The target is a toxin of the RelE/ParE family, from a type II toxin-antitoxin system.

Target sequence: MNLPSKIQFADEKVKEAVEELKKYDKDEKGLYRYLSDAFREIEENAFCGIQIPKRLIPAVYFKKYNLRNLWKYNLPNAWRLLYSIESSGVMVISIVVGWMDHKEYERKFKY

The starting design is a helical minibinder of 70 residues: QKELTEPEKMKKGMKIVEKMAKKAVKENKTRKEFMEDVKKYFKKNGYAIGLGSSDNPASYFAYEFIDEIN

The predicted pose of the binder on its target:
């Protein structure tokens, strides 16, 4: 059973980064394709990722982005997509925060 | 014939798990025990309330209250 959501971006920099990938990364095995597929899956089910335990989340995500939770979606080639789930009175929103490779993820989200 | 919207389902799940958190505090449950109770609830009931029966919806609601648990 799925909980649909709408994709939004945490800030203009994240949105511009996606649009840049769209322009230059048209490879079916490229990062834009991975993100696009992930966005579609998250729109079909906001709960399709894995919620990151609160104690492991760097404080910047709560302070800078005013987020209440953070989820990861595992992309191919060891990329991690980060998003947050927010419920308004009108719809459920999945807020894309960014993405990083596995090495950077482990460094930033380590215990 | 009225279906709950996605936000209404989220609010309902929040109310249910809030009650579970209050009970867990009263019973001196650990955070692990509370999380397992919420997972069990959603495994059994999540489909019927429109939120799904996987561990993922359970974590969403449980994490809203987990700081209140021992």
């Amino acid at each position: 059973m799925n909980l649909p959501s709408k994709i939004q971006f945490a800030d203009e920099k994240v949105k511009e980064a996606v649009e840049e990938l769209k322009k230059y990364d048209k490879d079916e095995k490229g990062l834009y394709r991975y993100l696009s597929d992930a966005f579609r899956e998250i729109e079909e089910n906001a709960f399709c990722g894995i919620q990151i335990p609160k104690r492991l989340i760097p404080a910047v995500y709560f302070k800078k982005y005013n987020l209440r939770n953070l989820w990861k979606y595992n992309l191919p080639n060891a990329w991690r997509l980060l998003y947050s789930i927010e419920s308004s009175g009108v719809m459920v929103i999945s807020i894309v925060v960014g993405w990083m490779d596995h090495k950077e993820y482990e460094r930033k989200f380590k215990y | 014939q009225k279906e709950l919207t996605e936000p209404e389902k989220m609010k309902k799940g929040m109310k249910i798990v809030e009650k579970m958190a209050k009970k867990a505090v009263k019973e001196n449950k650990t955070r692990k025990e509370f999380m397992e109770d919420v997972k069990k609830y959603f495994k059994k009931n999540g489909y019927a309330i429109g939120l799904g029966s996987s561990d993922n919806p359970a974590s969403y609601f449980a994490y809203e209250f987990i700081d209140e648990i021992n």

The site consists mostly of loops. It takes in the target's N-terminus from M1 to P4, the stretch from F47 to Q51 and the loop from S88 to M91, along with strand residues W71, I85, S87 and V92.

In the starting binder, helix 1 sets E6 against target L3 and P4, P7 against target G89 to M91, and M10 against target L3, F47 and S87. Y47 in helix 2 lies on target M1. Helix 3 brings N56, P57 and Y60 to target F47, and S59 and Y63 to target Q51.

All structures and binding effects described here are computed, and none is measured. Each variant is compared with the reference, the best design up to that point.

## Variant 1: E6->P

With E6->P in helix 1, predicted binding is reduced. The glutamate rests on target L3 and P4, whereas the proline variant cannot be placed reliably on the target. Proline removes a charge and restricts the backbone, but it is unclear whether either effect is responsible.

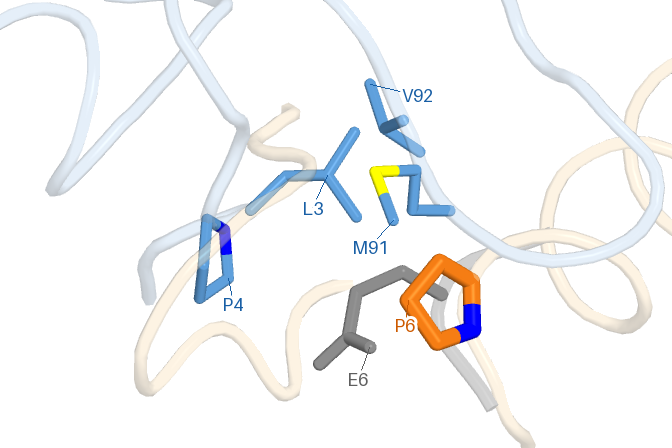
The E6->P change, with the old side chain in gray, the new one in orange and target L3, P4, M91 and V92 in blue. Dashes in these pictures mark polar contacts in a single prediction; the text goes by what most predictions agree on, which may be fewer bonds.

## Variant 2: Y47->V, Y60->T, Y63->L

The variant combining Y47->V, Y60->T and Y63->L is expected to be a weaker binder. In the reference, Y47 covers target M1, Y60 covers target F47, W71 and I85, and Y63 covers target Q51 and P53. No dependable complex emerges with the smaller residues. Lost aromatic surface is a plausible cause, though no one position can be blamed.

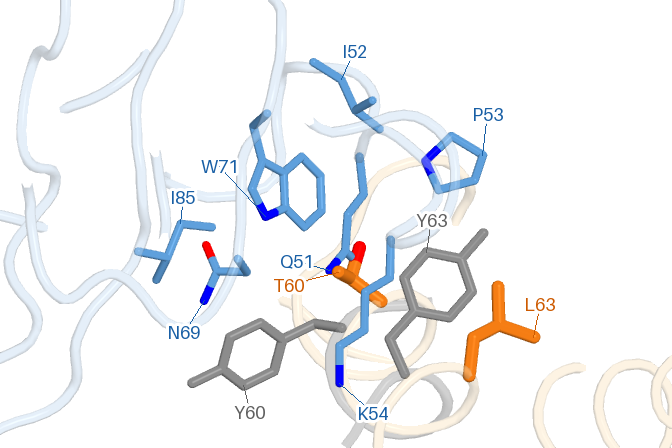
Y60->T and Y63->L beside target Q51, P53, W71 and I85.

## Variant 3: M10->Y, Y60->W, D67->Y

When M10->Y, Y60->W and D67->Y are made together, the modelled interaction gets weaker. Binder M10 and Y60 both meet target F47, while D67 in helix 3 has no persistent partner. Larger rings may crowd an already occupied surface, but the variant's placement is too uncertain to show this.

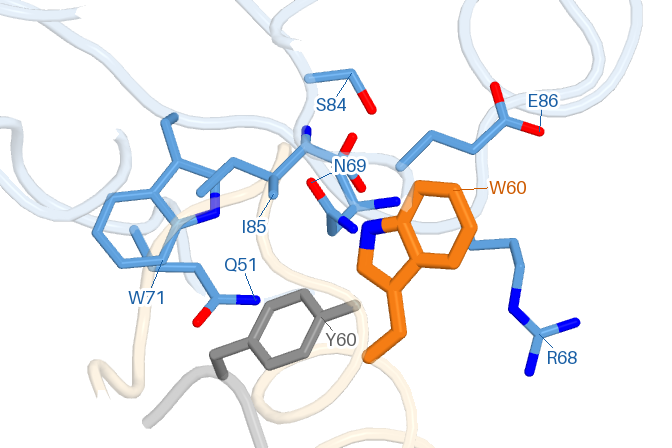
Y60->W near target Q51, N69, W71 and I85.

## Variant 4: Y47->W, Y63->F

The changes Y47->W and Y63->F reduce predicted binding. The original tyrosines lie against target M1 and against target Q51 and P53, respectively, and no trustworthy contacts can be assigned to their replacements. Keeping both positions aromatic is apparently not enough. The starting design remains the reference.

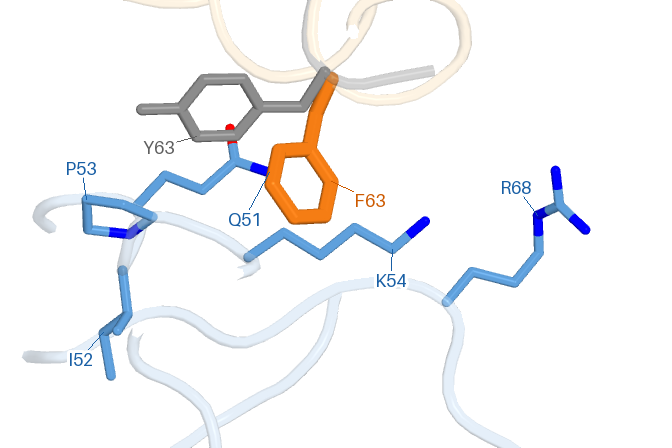
Y63->F with target Q51, I52 and P53.

## Variant 5: K9->S, N28->K, P57->A

With K9->S, N28->K and P57->A, the modelled interface improves. A57 in helix 3 sits on target F47, as the proline does. S9 in helix 1 grazes target L3, where the lysine makes no lasting contact, and loop position 28 stays off the interface.

Elsewhere, binder L51 gains packing on target L3 and binder F61 on target F47. Binder M10 leaves target F47, and hydrogen bonds are lost from N56 to the target F47 backbone and from S59 to target Q51. A small, helix-friendly alanine may let helix 3 settle differently, although its effect is not isolated. All three changes enter the new reference.

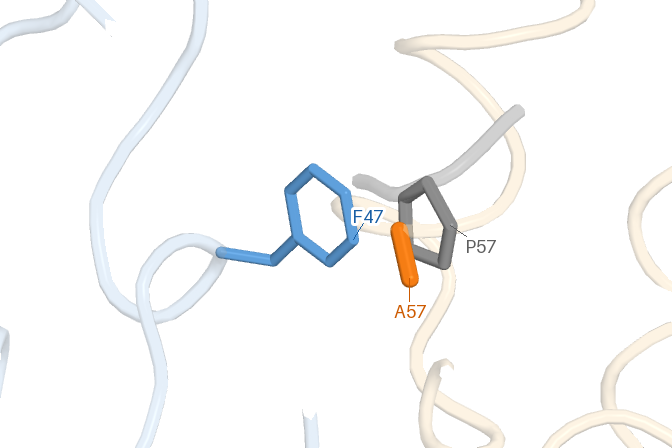
P57->A next to target F47.

## Variant 6: P7->D, Y63->M

Predicted binding is greatly reduced by P7->D with Y63->M. The binder adopts a different orientation. P7 fits against the target loop from S88 to M91, but D7 only brushes target R68, and position 63 moves from target Q51 to target F47 and I85. A carboxylate probably suits that largely nonpolar loop poorly, though either change could drive the rearrangement.

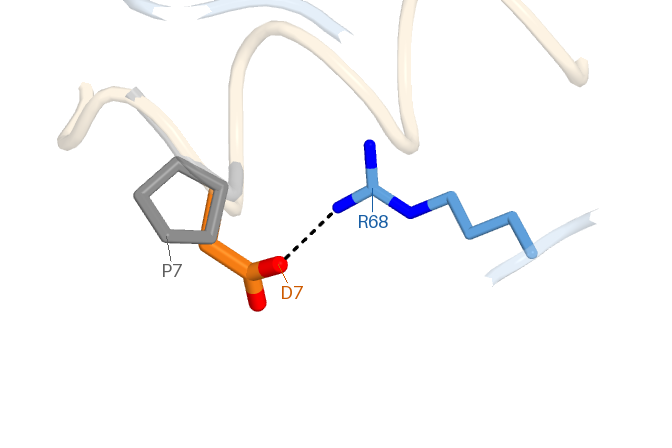
P7->D and target R68, with the old binder laid onto the new pose.

## Variant 7: E6->K, P7->Q

The pair E6->K and P7->Q makes the modelled interaction much weaker. In the reference, E6 contacts target L3, P4 and V92, and P7 contacts the neighbouring target loop. The variant has no well-defined binding position. Long, polar side chains may be a poor match for this patch, and the charge reversal could also contribute.

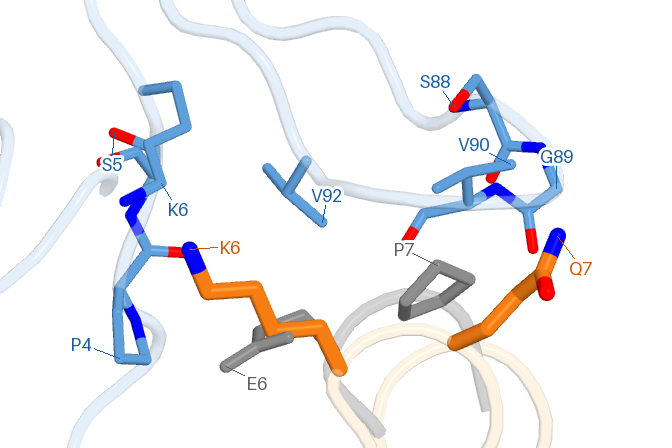
E6->K and P7->Q near target P4, G89, V90 and V92.

## Variant 8: E3->R, E6->P

A design carrying E3->R and E6->P is expected to be a stronger binder. Binder E3, in a loop, only skims target M1, and R3 has no consistent contact. P6 keeps the packing on target P4 and V92 but gives up target L3.

Proline is often well tolerated at the start of a helix, and its ring offers a compact nonpolar surface. Yet E6->P alone is unfavorable in variant 1, so the gain presumably depends on R3 or on the changes inherited from variant 5. The contacts do not settle which. Both changes are carried forward.

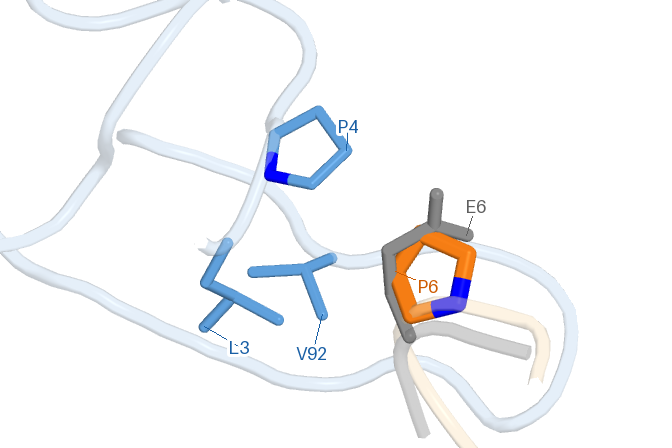
E6->P against target L3, P4 and V92.

## Variant 9: E64->W

After E64->W in helix 3, the modelled interface deteriorates. The glutamate forms a salt bridge with target R68, whereas tryptophan merely lies against it. Binder N56 regains its hydrogen bond to the target F47 backbone, but binder Y47 and L51 lose their backbone hydrogen bonds with target M1, and L51 comes off target L3. The new packing seems not to repay the lost charge pair and the looser hold on the target's N-terminus.

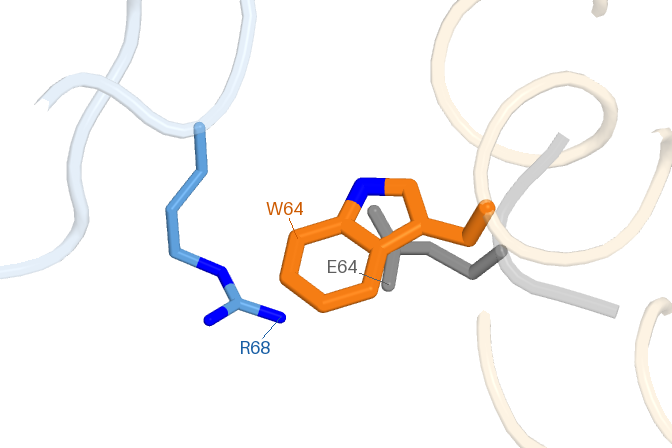
E64->W beside target R68.

## Variant 10: Y47->S, G50->S, L51->Y

Together, Y47->S, G50->S and L51->Y sharply reduce predicted binding. In the reference, binder Y47 and L51 hydrogen-bond through their backbones to target M1, L51 leans on target L3, and G50 passes close to target M1 to L3. The variant yields no reliable complex. Added bulk in the binder loop after helix 2 could disturb this close approach, but the changes are not separated here.

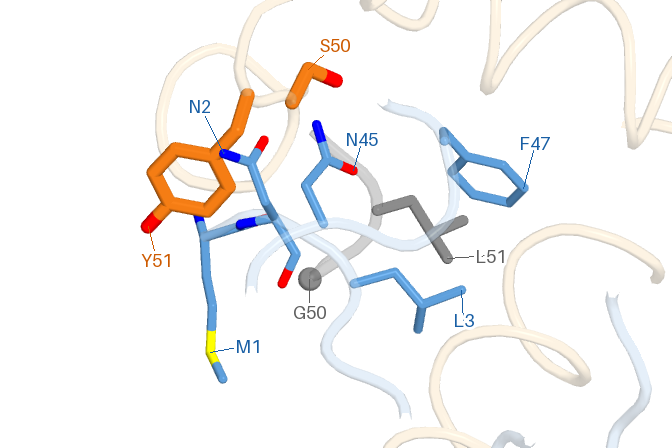
G50->S and L51->Y near target M1, N2, L3 and F47.

## Variant 11: G46->V, G50->M, G52->Q

The modelled interaction gets far weaker with G46->V, G50->M and G52->Q. Binder G46 in helix 2 and G50 in the loop lightly touch the target's N-terminus, and G52 makes a backbone hydrogen bond with target M1. Where their replacements sit is uncertain. Glycine permits tight turns and close backbone approaches, so side chains here may distort the loop or obstruct the target.

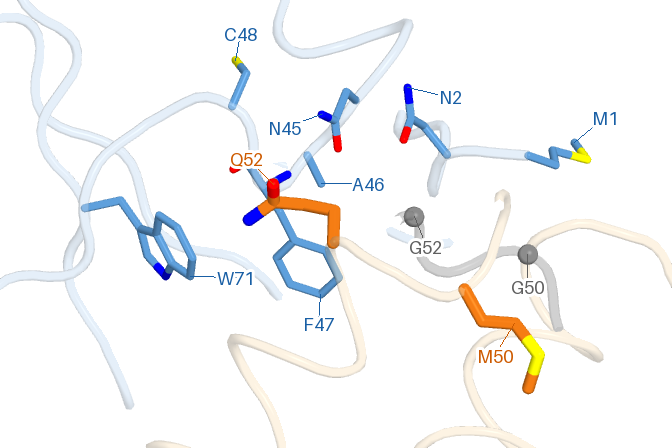
G50->M and G52->Q with target M1, N2, F47 and C48.

## Variant 12: P7->A, A57->V

Combining P7->A with A57->V gives what is expected to be a much weaker binder. A7 retains target V90 and M91 but loses target G89. V57 still meets target F47, while binder F61 no longer does. The branched valine may hold helix 3 away from that ring, although the reduced contact at position 7 could matter as much.

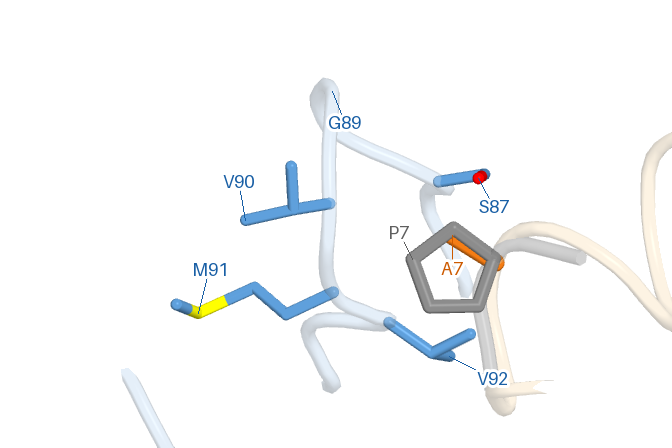
P7->A beside target G89, V90 and M91.

## Variant 13: P7->L

The single change P7->L greatly reduces predicted binding. Proline spans target G89, V90 and M91, whereas leucine reaches only V90. Since the larger hydrophobic residue covers less of the loop, proline's compact shape and fixed backbone probably count for more than hydrophobicity alone.

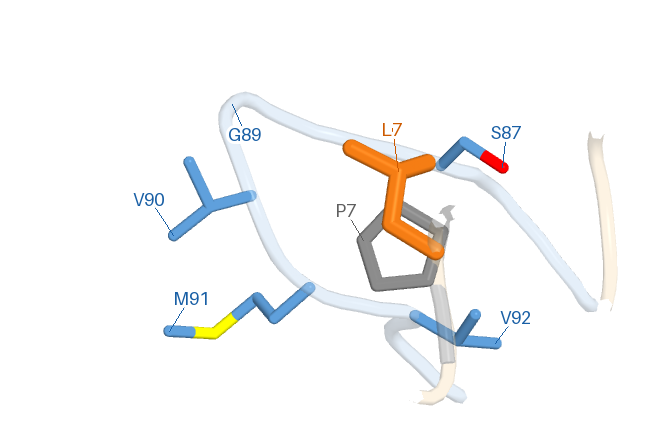
P7->L facing target G89, V90 and M91.

## Variant 14: Y47->L, G50->F

With Y47->L and G50->F, the modelled interface deteriorates severely. Binder Y47 holds target M1 through packing and a backbone hydrogen bond, and G50 lies alongside target M1 to L3. No convincing arrangement is found for the variant. There may be no room for a phenyl ring at position 50, but the leucine's share is unknown.

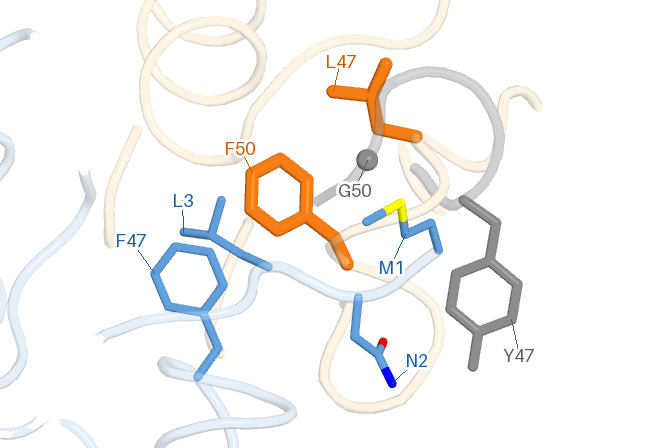
Y47->L and G50->F near target M1, N2 and L3.

## Variant 15: R3->E, A57->V

R3->E and A57->V together leave the modelled interaction much weaker. Binder R3 has no stable partner, A57 sits on target F47, and the variant's contacts cannot be established. Valine at 57 also appears in variant 12, which suggests crowding, but an effect of reversing the charge at position 3 cannot be excluded.

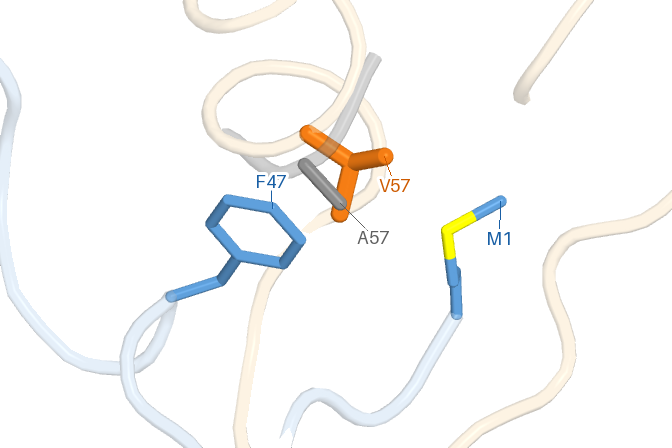
A57->V with target M1 and F47.

## Variant 16: P6->K, A57->M

Predicted binding falls steeply with P6->K and A57->M. The reference has compact residues at both positions, P6 on target P4 and V92 and A57 on target F47. With long, flexible replacements, the binder finds no clear position on the target. Either side chain might be too large for its place.

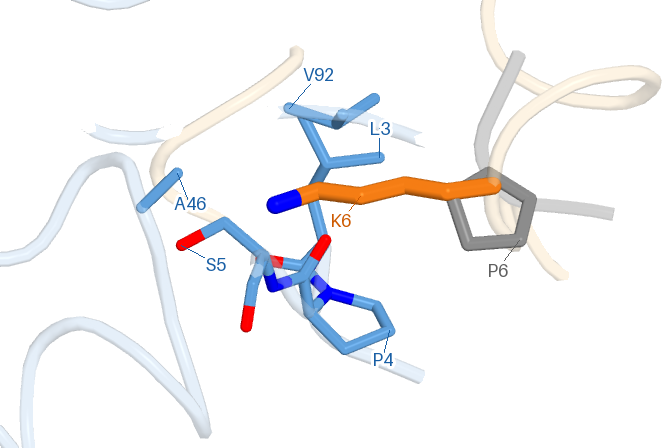
P6->K near target L3, P4 and V92.

## Variant 17: Y47->S

Made on its own, Y47->S improves predicted binding. Serine keeps the backbone-to-backbone hydrogen bond with target M1 and exchanges the tyrosine's packing for a side-chain hydrogen bond to the M1 backbone. A short side chain with a hydroxyl appears well suited to the exposed main chain of a terminus.

This result also suggests that the loss in variant 10 comes from G50->S, L51->Y or both. The serine joins the reference.

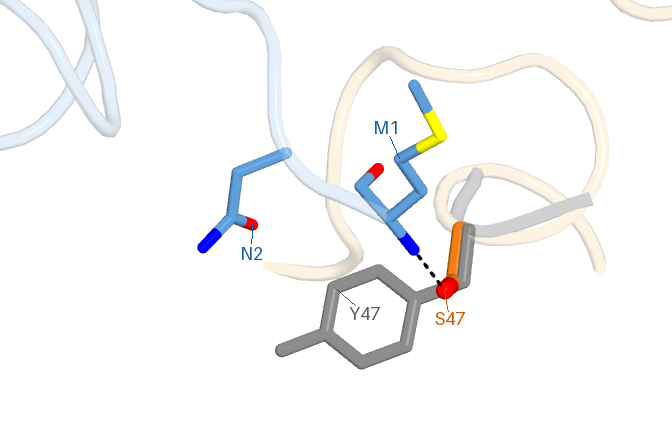
Y47->S beside target M1 and N2.

## Variant 18: F61->M

F61->M in helix 3 is expected to give a far weaker binder. The phenylalanine packs against target F47, while methionine makes no sustained contact with the target. Binder M10 also loses target S87, although N56 recovers its hydrogen bond to the target F47 backbone. A flexible chain apparently cannot replace the broad, rigid contact between aromatic rings.

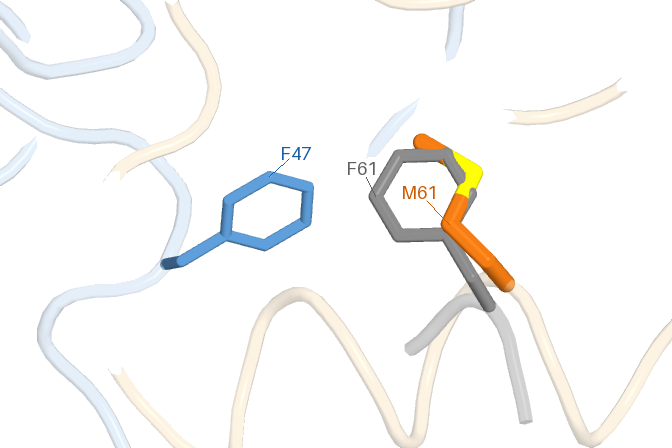
F61->M next to target F47.

## Variant 19: P6->N, S47->E

With P6->N and S47->E, the modelled interface deteriorates greatly. N6 contacts target L3 in place of target P4 and V92. Binder E47 lies on target M1 and still bonds to its backbone through the side chain, but binder positions 47, 51 and 52 all lose their backbone hydrogen bonds with M1. A backbone hydrogen bond gained from binder Y60 to target Q51 seems too little to compensate. Neither change is isolated, and neither is kept.

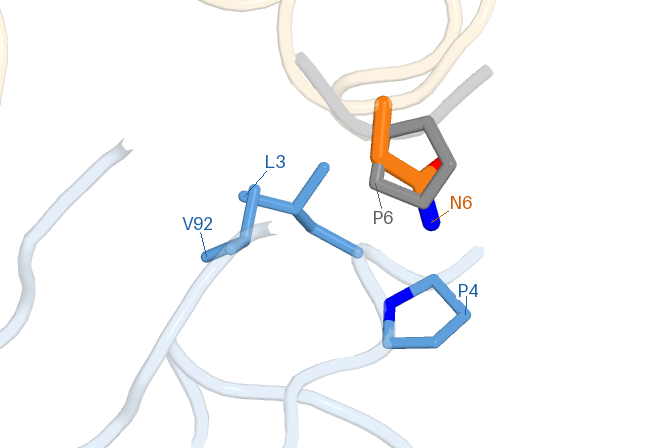
P6->N with target L3, P4 and V92.

## The resulting design

The best design overall is variant 17, which is expected to be a much stronger binder than the starting design. It carries E3->R, E6->P, K9->S, N28->K, Y47->S and P57->A.

Final sequence: QKRLTPPESMKKGMKIVEKMAKKAVKEKKTRKEFMEDVKKYFKKNGSAIGLGSSDNAASYFAYEFIDEIN

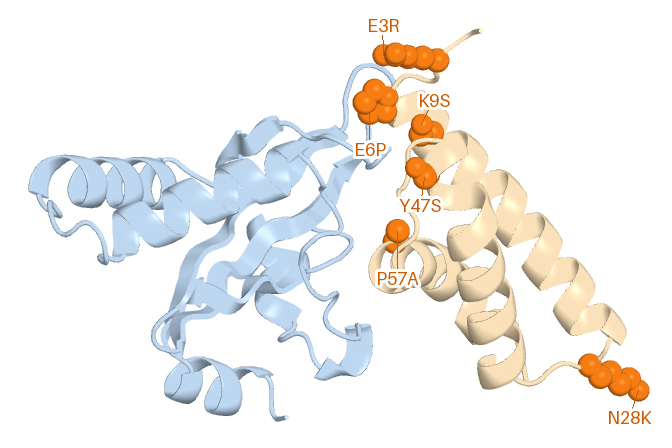
The whole final complex, with the target in pale blue, the binder in pale orange and the side chains that differ from the start as orange spheres.

In helix 1, the predictions favor compact, nonpolar residues: P6 on target P4 and V92, and P7 on the target loop from S88 to M91, with M10 nearby on target L3 and S87. The case for P7 is the firmer one, since the value of P6 appears to depend on the surrounding sequence.

At the target's N-terminus, they favor close backbone pairing. Binder S47, L51 and G52 hydrogen-bond with target M1, and G50 with target L3, on which the L51 side chain also rests. Serine is preferred to tyrosine at binder position 47. The loop glycines are best retained, although they are only ever changed in combination.

Around target F47, the predictions favor a small residue at binder position 57 and aromatic rings at 60 and 61, with the most direct evidence for F61. Binder N56 and Y60 extend this patch to target W71, Y63 meets target Q51, and glutamate is preferred to tryptophan at 64, near target R68. The changes to avoid are replacing P7, adding bulk at 57 or in the loop from 50 to 52, and removing the aromatic rings that helix 3 presents to target F47.